# Replacing Side Chains in a Minibinder for a DnaB-Like Protein

The target is the DnaB-like helicase N-terminal domain-containing protein from Corynebacterium.

Target sequence: MVTDINLNIEVTISSSEACLLGAMMHNRDTERLQAIATTLDADDFESPIFAHIFTAMADLLSQSRPCDAATVRSHLEAQGAHEALPADAINSTVVGLLTLGAIDLHVGEYARQVVSTV

Starting binder sequence: SRSAAEEEELRAFQERSSKARSKIINFLRSSGLDDDTIRKELVKFDAEFSRVLDDGASFADLFRALSEFFSDVLQSHDLDFDKFADVLLAAQ

Folding the sequences together gives this model.
């Protein structure tokens, strides 16, 4: 069903990738975040949803803009719908990442895990 | 069906989720929800999260449950996403 497109996307969700993005939204060390964004590529992500969100965060960081949850949400909304992340799923997905990141802040460890999965 | 290593990983995740509980309570309180409403939301959260974990759920199931629950809480009570984000960030 068209209304169930997100179910297929949900099956392809990596815990390392979700934890990395959540930790990046909570991290205030811009230099470290920029290093992660230049070391990783969207192709390093198994999850299409998280590859898209990572691209948005990397875009923000390349402009020396913050990649906190509110800024990322606004950036994704301005970009419009994406096959991997429909517009009506942006807010809930970012809420999930933000909440997950509040639990764990070890962004460097998750970046290593994402690279090794590739 | 889960191995000892998988059981330990899930236990650690449960502990981390439990640590976020006080941050969530602070957000709801600072948003003006009364204690009875907060209690009802937390009972729903605990029940849904425990059910998902006990069913041998994948991380995708857990992430979806987490995402949908708090998105629904924000929407149901007309709560500000930006304020939610600020509260969680400030509690670090």
């Amino acid at each position: 069903m068209v209304t169930d497109i997100n179910l297929n996307i949900e099956v392809t969700i990596s815990s390392s990738e979700a934890c990395l993005l959540g930790a990046m939204m909570h991290n205030r060390d811009t230099e470290r975040l920029q290093a992660i964004a230049t070391t990783l590529d969207a192709d390093d992500f198994e999850s299409p949803i998280f590859a898209h969100i990572f691209t948005a965060m990397a875009d923000l960081l390349s402009q020396s803009r913050p990649c906190d949850a509110a800024t990322v949400r606004s950036h994704l909304e301005a970009q419009g719908a994406h096959e991997a992340l429909p517009a009506d799923a942006i807010n809930s997905t970012v809420v999930g990442l933000l909440t997950l990141g509040a639990i764990d802040l070890h962004v460097g460890e998750y970046a290593r895990q994402v690279v090794s999965t590739v | 069906s889960r191995s000892a290593a998988e059981e330990e990983e899930l236990r650690a995740f449960q502990e981390r989720s439990s640590k976020a509980r006080s941050k969530i309570i602070n957000f709801l309180r600072s948003s003006g929800l009364d204690d009875d409403t907060i209690r009802k939301e937390l009972v729903k959260f605990d029940a849904e999260f425990s059910r998902v974990l006990d069913d041998g759920a994948s991380f995708a199931d857990l992430f979806r449950a987490l995402s949908e629950f708090f998105s629904d809480v924000l929407q149901s009570h007309d709560l500000d996403f930006d304020k939610f984000a600020d509260v969680l960030l400030a509690a670090q």

All structures and binding effects here are predicted by computation, and none comes from an experiment.

## Step 1

What does Phe63→Leu, in helix 3, do to the starting binder?

Result: It is predicted to weaken binding greatly, so the starting design remains the parent sequence. Phe63 sits among target Ile13, Ala18, Phe50, Thr93, Gly96 and Leu97, whereas the leucine variant cannot be placed reliably on the target. This largely nonpolar pocket probably needs the bulk of an aromatic ring.

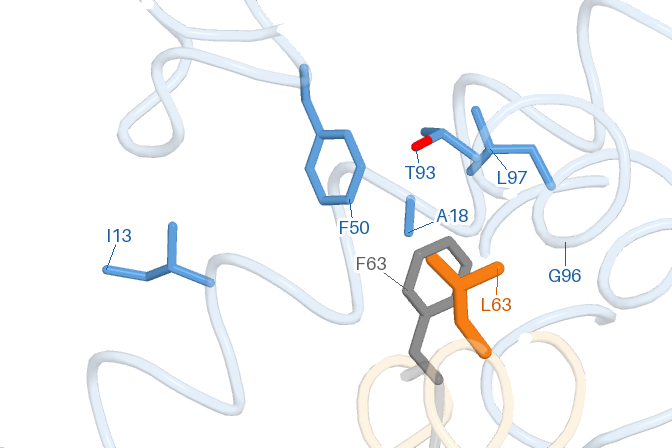
Phe63→Leu with target residues including Ile13, Phe50 and Leu97, showing the old side chain in gray, the new in orange and the target's residues in blue. Each close-up shows one of several predicted models, with close polar atoms joined by dashes; the text goes by what most predictions agree on, which may be fewer bonds.

## Step 2

How does Ser71→Thr, also in helix 3, fare?

Result: The variant is expected to be a stronger binder and becomes the parent sequence. Serine rests against target Ser92, and threonine adds a hydrogen bond to that contact, perhaps because branching steadies its hydroxyl. The binder also shifts, bringing its Phe13 against target Ile103.

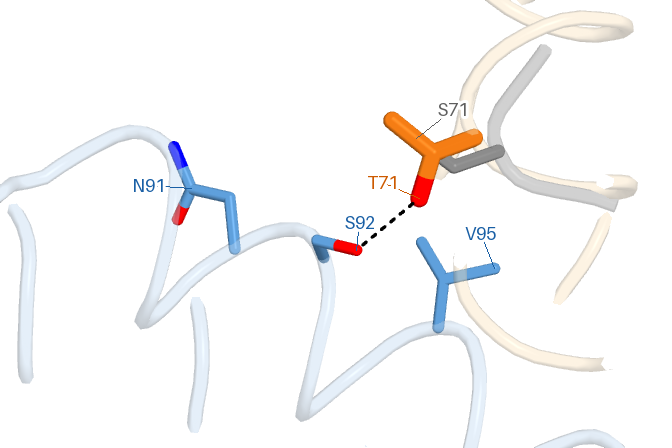
Ser71→Thr with target Asn91, Ser92 and Val95.

## Step 3

What follows from Ser31→Ala/Val43→Glu, in helices 1 and 2?

Result: Predicted binding is about the same, and the parent sequence stays. Neither position holds a lasting target contact, before or after. As the binder shifts, its Arg64 gains a salt bridge to target Glu10 while its Phe13 leaves target Ile103.

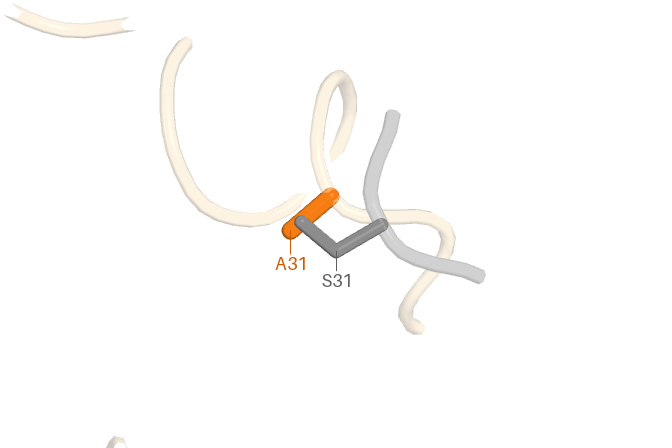
Ser31→Ala, with the old binder overlaid on the new pose and no target residue near enough to draw.

## Step 4

Does Gln92→Asn, at the binder's C-terminus, make a difference?

Result: The replacement is predicted to be tolerated, without gain, and is not adopted. The shorter amide keeps the hydrogen bond to target His26 but loses packing against His26 and Leu105, which suggests that this packing contributes little.

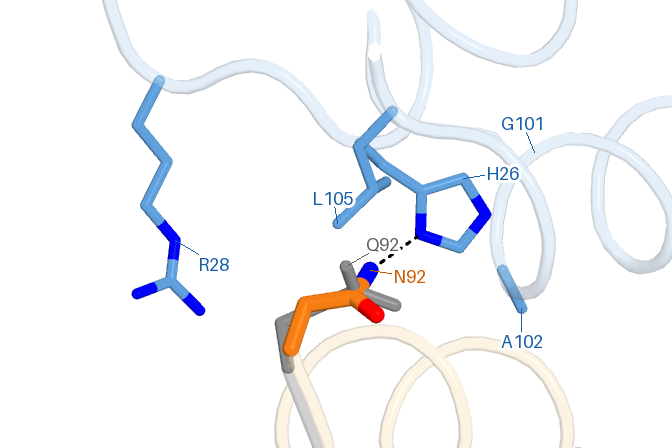
Gln92→Asn with target residues including His26, Arg28 and Leu105.

## Step 5

What happens with Phe81→Leu/Asp82→Ala in helix 4?

Result: Little change in binding is expected, so the parent sequence stands. Leu81 retains target Ala69 and Arg73 but loses Val94, Val95 and Leu98. Ala82 gives up the salt bridge to target Arg73 and only grazes Ala70.

The binder shifts, its Arg16 gaining a hydrogen bond to target Tyr110 while its Phe13 and Gln92 lose packing. The contacts do not readily explain why these losses cost so little.

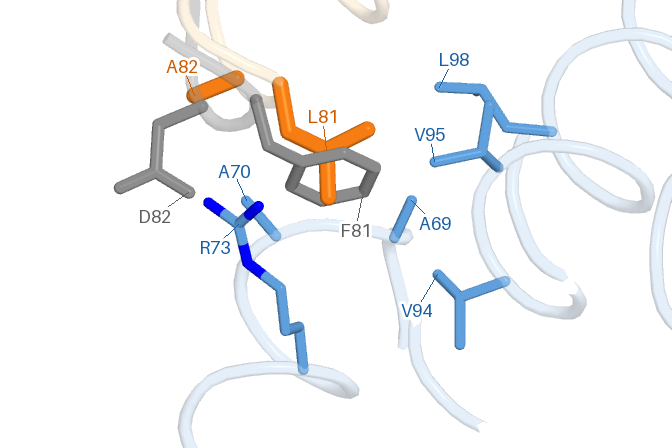
Phe81→Leu/Asp82→Ala with target residues including Ala69, Arg73 and Val95.

## Step 6

How does Leu62→Phe/Ala85→Ser, in helices 3 and 4, affect the design?

Result: The pair is predicted to strengthen binding greatly and is carried forward. Leu62 has no stable target contact, while phenylalanine just reaches target Leu100 and Ile103. Ala85 lies against target Leu98, while serine lightly brushes Asp68, Ala69, Ala70 and Leu98.

In the shifted complex, binder Lys19 meets target Ile103, binder Lys23 meets target Ala102, and binder Phe13 leaves Ile103. Better overall seating may explain the gain, but neither replacement can be credited alone.

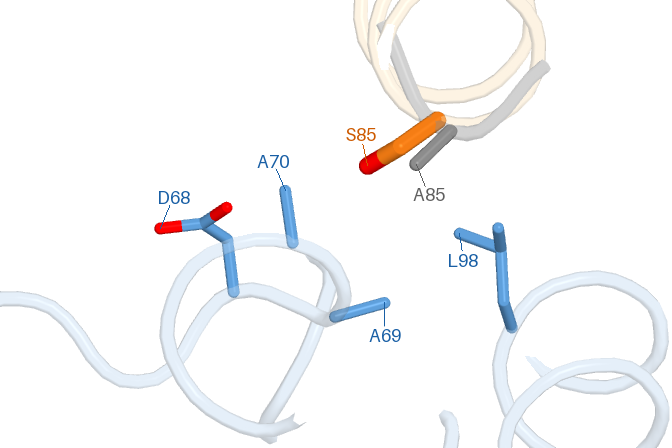
Ala85→Ser with target Asp68, Ala69, Ala70 and Leu98.

## Step 7

What is the effect of Arg16→Lys/Phe84→Met, in helices 1 and 4?

Result: A much weaker binder is expected, and the pair is dropped. Lysine preserves the salt bridge to target Asp104 but loses arginine's contact with Ile103. Methionine keeps target Leu98 and adds Val95. Elsewhere, binder Phe63 loses target Ile13 and Ala18, and binder Thr71 loses its hydrogen bond. Conserving charge and nonpolar character apparently does not conserve the fit.

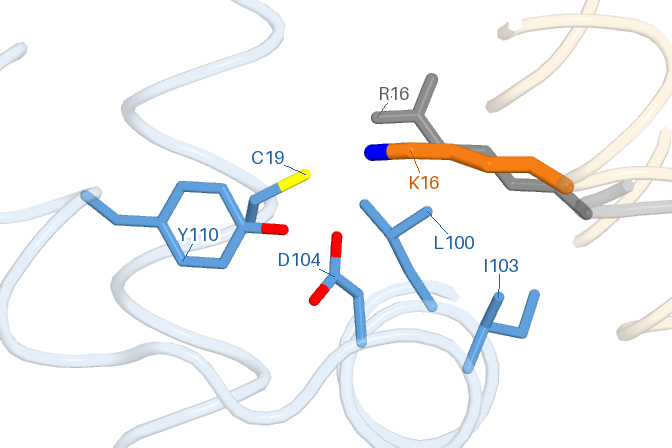
Arg16→Lys with target residues including Ile103, Asp104 and Tyr110.

## Step 8

Where does Arg16→His/Phe70→Tyr, in helices 1 and 3, lead?

Result: The pair is predicted to be damaging and is not kept. Histidine, shorter and mostly uncharged, loses both target Ile103 and the Asp104 salt bridge, and binder Lys19 also leaves Ile103. Tyr70 contacts target Thr99 as phenylalanine does. The losses point toward position 16, although a cost from tyrosine cannot be excluded.

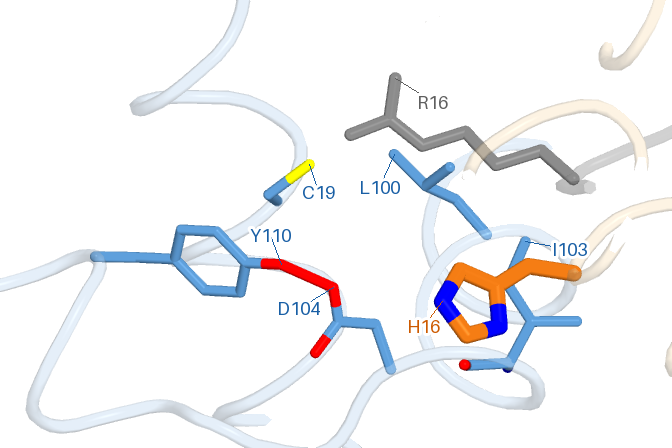
Arg16→His with target residues including Leu100, Ile103 and Asp104.

## Step 9

What comes of Lys23→Leu/Gln92→Asn, in helix 1 and at the C-terminus?

Result: The combination is predicted to be advantageous, and both replacements enter the parent sequence. Lys23 lies against target Ala102 and Ile103, whereas leucine only skims these and Thr99. Asn92 keeps the hydrogen bond to target His26 without glutamine's packing.

The contacts offer no clear reason for the gain. Since Gln92→Asn alone is neutral in an earlier parent sequence, removing a charge beside a nonpolar target patch may be what helps.

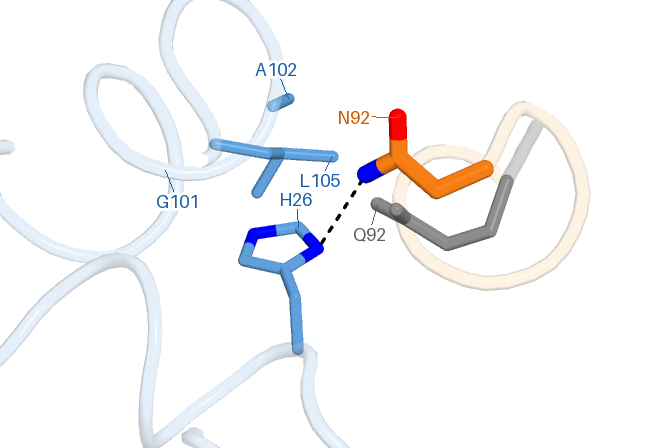
Gln92→Asn with target His26, Gly101, Ala102 and Leu105.

## Step 10

How does the design respond to Phe59→Leu in helix 3?

Result: Binding is predicted to weaken, so Phe59 stays. Its ring spans target Ile13, Ser14, Ser15, Ala18 and Leu100, of which leucine retains only Ser15. Binder Phe62 settles against target Ile103, but this seems insufficient to replace the broad coverage of the ring.

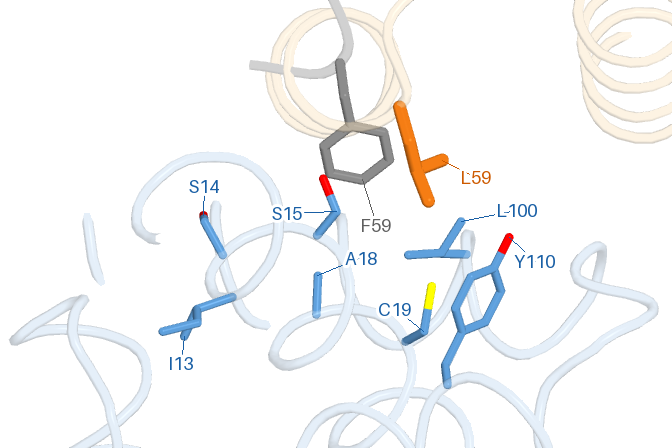
Phe59→Leu with target residues including Ile13, Ser15, Ala18 and Leu100.

## Step 11

What does Leu74→Met/Leu88→Phe, in helices 3 and 4, change?

Result: This variant is expected to be a weaker binder and is set aside. Either side chain at position 74 only grazes target Val95. Phe88 keeps target Ala102 but loses Leu98, and binder Leu89 comes away from target His26. The ring may fit poorly here, though its effect is not isolated.

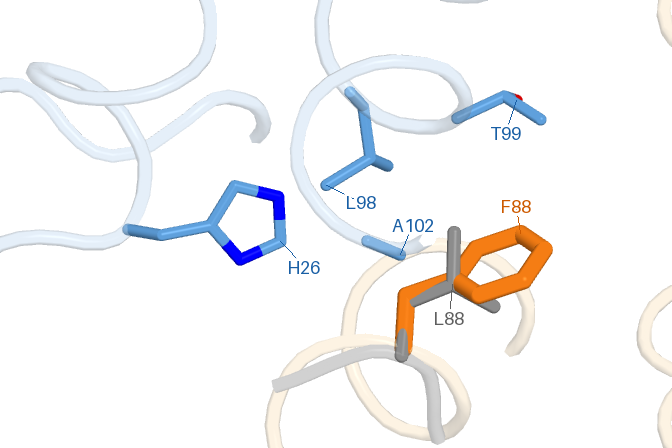
Leu88→Phe with target His26, Leu98, Thr99 and Ala102.

## Step 12

Does Ala90→Arg, in helix 4, alter the prediction?

Result: Predicted binding is essentially unchanged, and alanine stays. Ala90 has only a marginal contact with target Arg28, and arginine makes no persistent contact. Its long, charged side chain probably points into solvent.

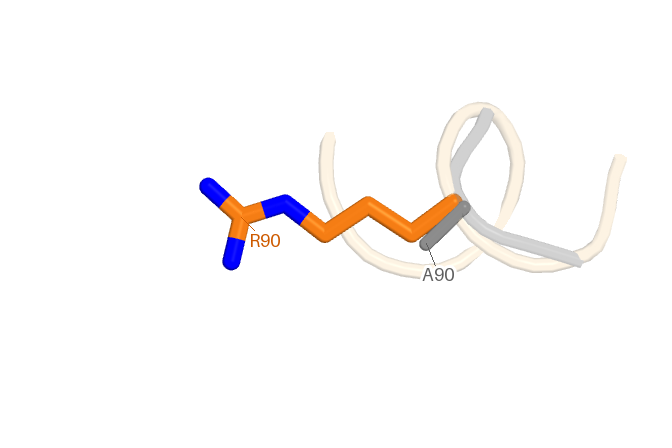
Ala90→Arg, with no target residue close enough to show.

## Step 13

How does Val43→Glu/Glu68→Ser, in helices 2 and 3, compare?

Result: The pair is predicted to be tolerated but offers no advantage, leaving the parent sequence in place. Position 43 still does not engage the target, and position 68 brushes target Ser92 with either side chain. Both seem too peripheral for their charges to matter much.

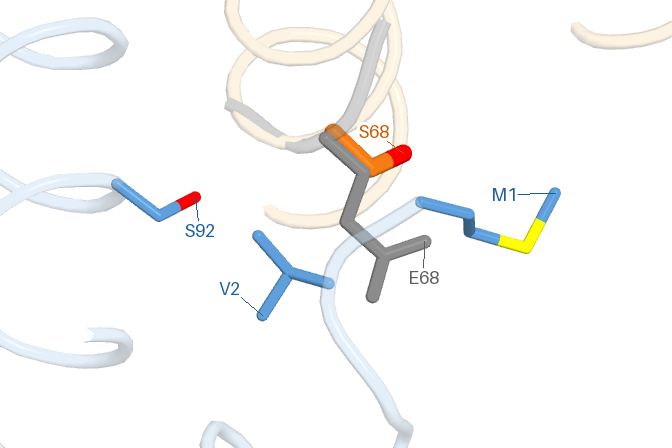
Glu68→Ser with target Met1, Val2 and Ser92.

## Step 14

What happens with Leu23→Val/Phe63→Val, in helices 1 and 3?

Result: The pair is predicted to be severely damaging and is discarded. Val23 loses a faint contact with target Ile103. Val63 gives up the pocket around target Phe50 and Leu97 and scarcely reaches Leu100, although binder Ser67 gains a hydrogen bond to the backbone of target Ser92. Given step 1, the missing ring is the likely main cause.

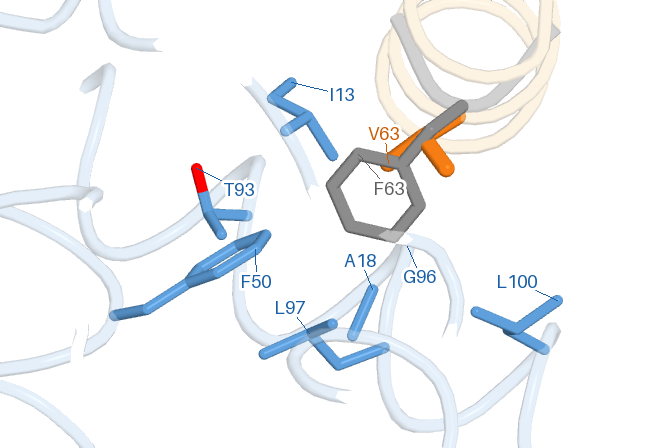
Phe63→Val with target residues including Ile13, Phe50, Leu97 and Leu100.

## Step 15

What follows from Phe81→Asp/Asn92→Val, in helix 4 and at the C-terminus?

Result: Binding is predicted to weaken sharply, and neither replacement is kept. In the parent sequence, Phe81 covers target Ala69, Ala70, Arg73, Val95 and Leu98, and Asn92 hydrogen-bonds to target His26. The variant has no dependable bound arrangement. A charge in that mostly nonpolar patch could be responsible, as could valine's lack of a hydrogen-bonding side chain.

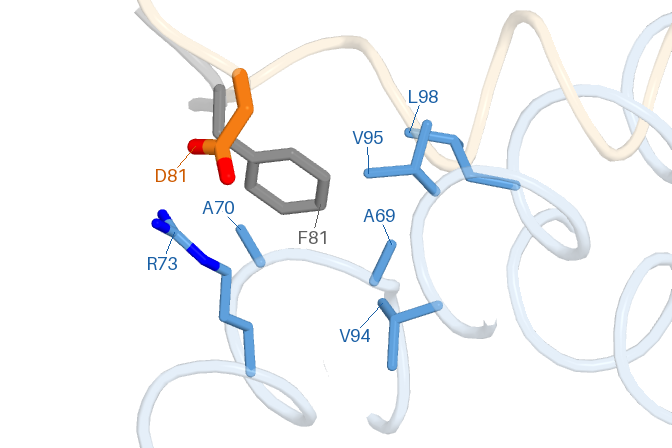
Phe81→Asp, overlaid on the earlier design's pose, with target residues including Ala69, Arg73, Val95 and Leu98.

## Step 16

How does Leu89→Tyr, in helix 4, fare?

Result: The variant is expected to bind about as well as the parent sequence, which is retained. Tyrosine keeps leucine's contact with target His26, adds Arg28 and Asp68, and hydrogen-bonds to Arg28 through its backbone. Binder Ser85 and Asn92 also gain hydrogen bonds. The cost of stripping water from these polar groups may offset the new contacts.

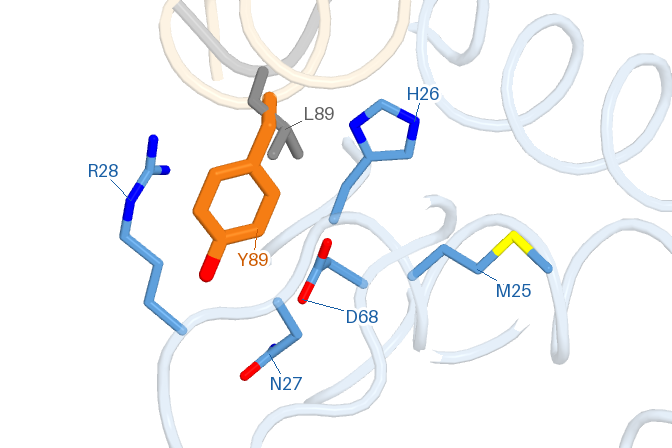
Leu89→Tyr with target residues including His26, Arg28 and Asp68.

## The final design

The best design carries Lys23→Leu/Leu62→Phe/Ser71→Thr/Ala85→Ser/Gln92→Asn, from steps 2, 6 and 9. It is expected to be a much stronger binder than the starting design, and its interface is modelled with confidence.

Final binder sequence: SRSAAEEEELRAFQERSSKARSLIINFLRSSGLDDDTIRKELVKFDAEFSRVLDDGASFADFFRALSEFFTDVLQSHDLDFDKFSDVLLAAN

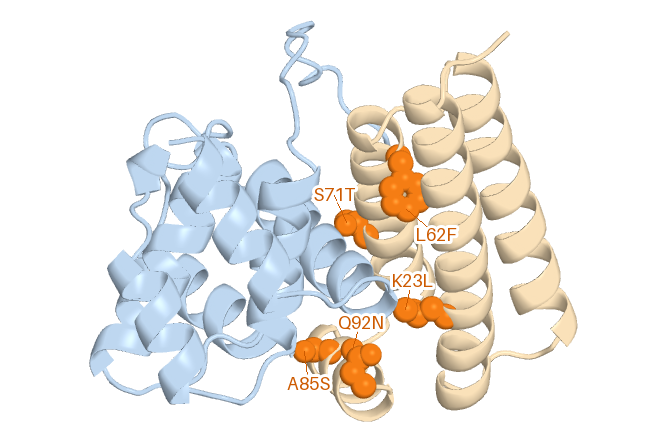
The whole final complex, with the target in pale blue, the binder in pale orange and the side chains that differ from the start as orange spheres.

## What this target wants from a binder

The predictions favor an aromatic core, with binder Phe63 in the pocket around target Phe50 and Leu97, and binder Phe59 across target Ile13, Ser15 and Ala18. Nonpolar binder residues extend this surface: Leu66 and Phe70 meet target Thr99, Phe81, Phe84 and Leu88 surround target Leu98, and Leu89 meets target His26. Position 81 tolerates leucine, at least alongside Ala82.

Among polar contacts, the favored design pairs binder Arg16 with target Asp104, binder Thr71 with target Ser92, and an amide at binder position 92 with target His26. The predictions also favor binder Phe62 with Ser85, and Leu23 with Asn92, each supported as a pair.

They argue against smaller aliphatic side chains at binder positions 59 and 63. Paired replacements give less certain warnings against replacing Arg16, putting a negative charge at position 81 or enlarging Leu88. Extra contacts at the rim do not necessarily improve predicted binding.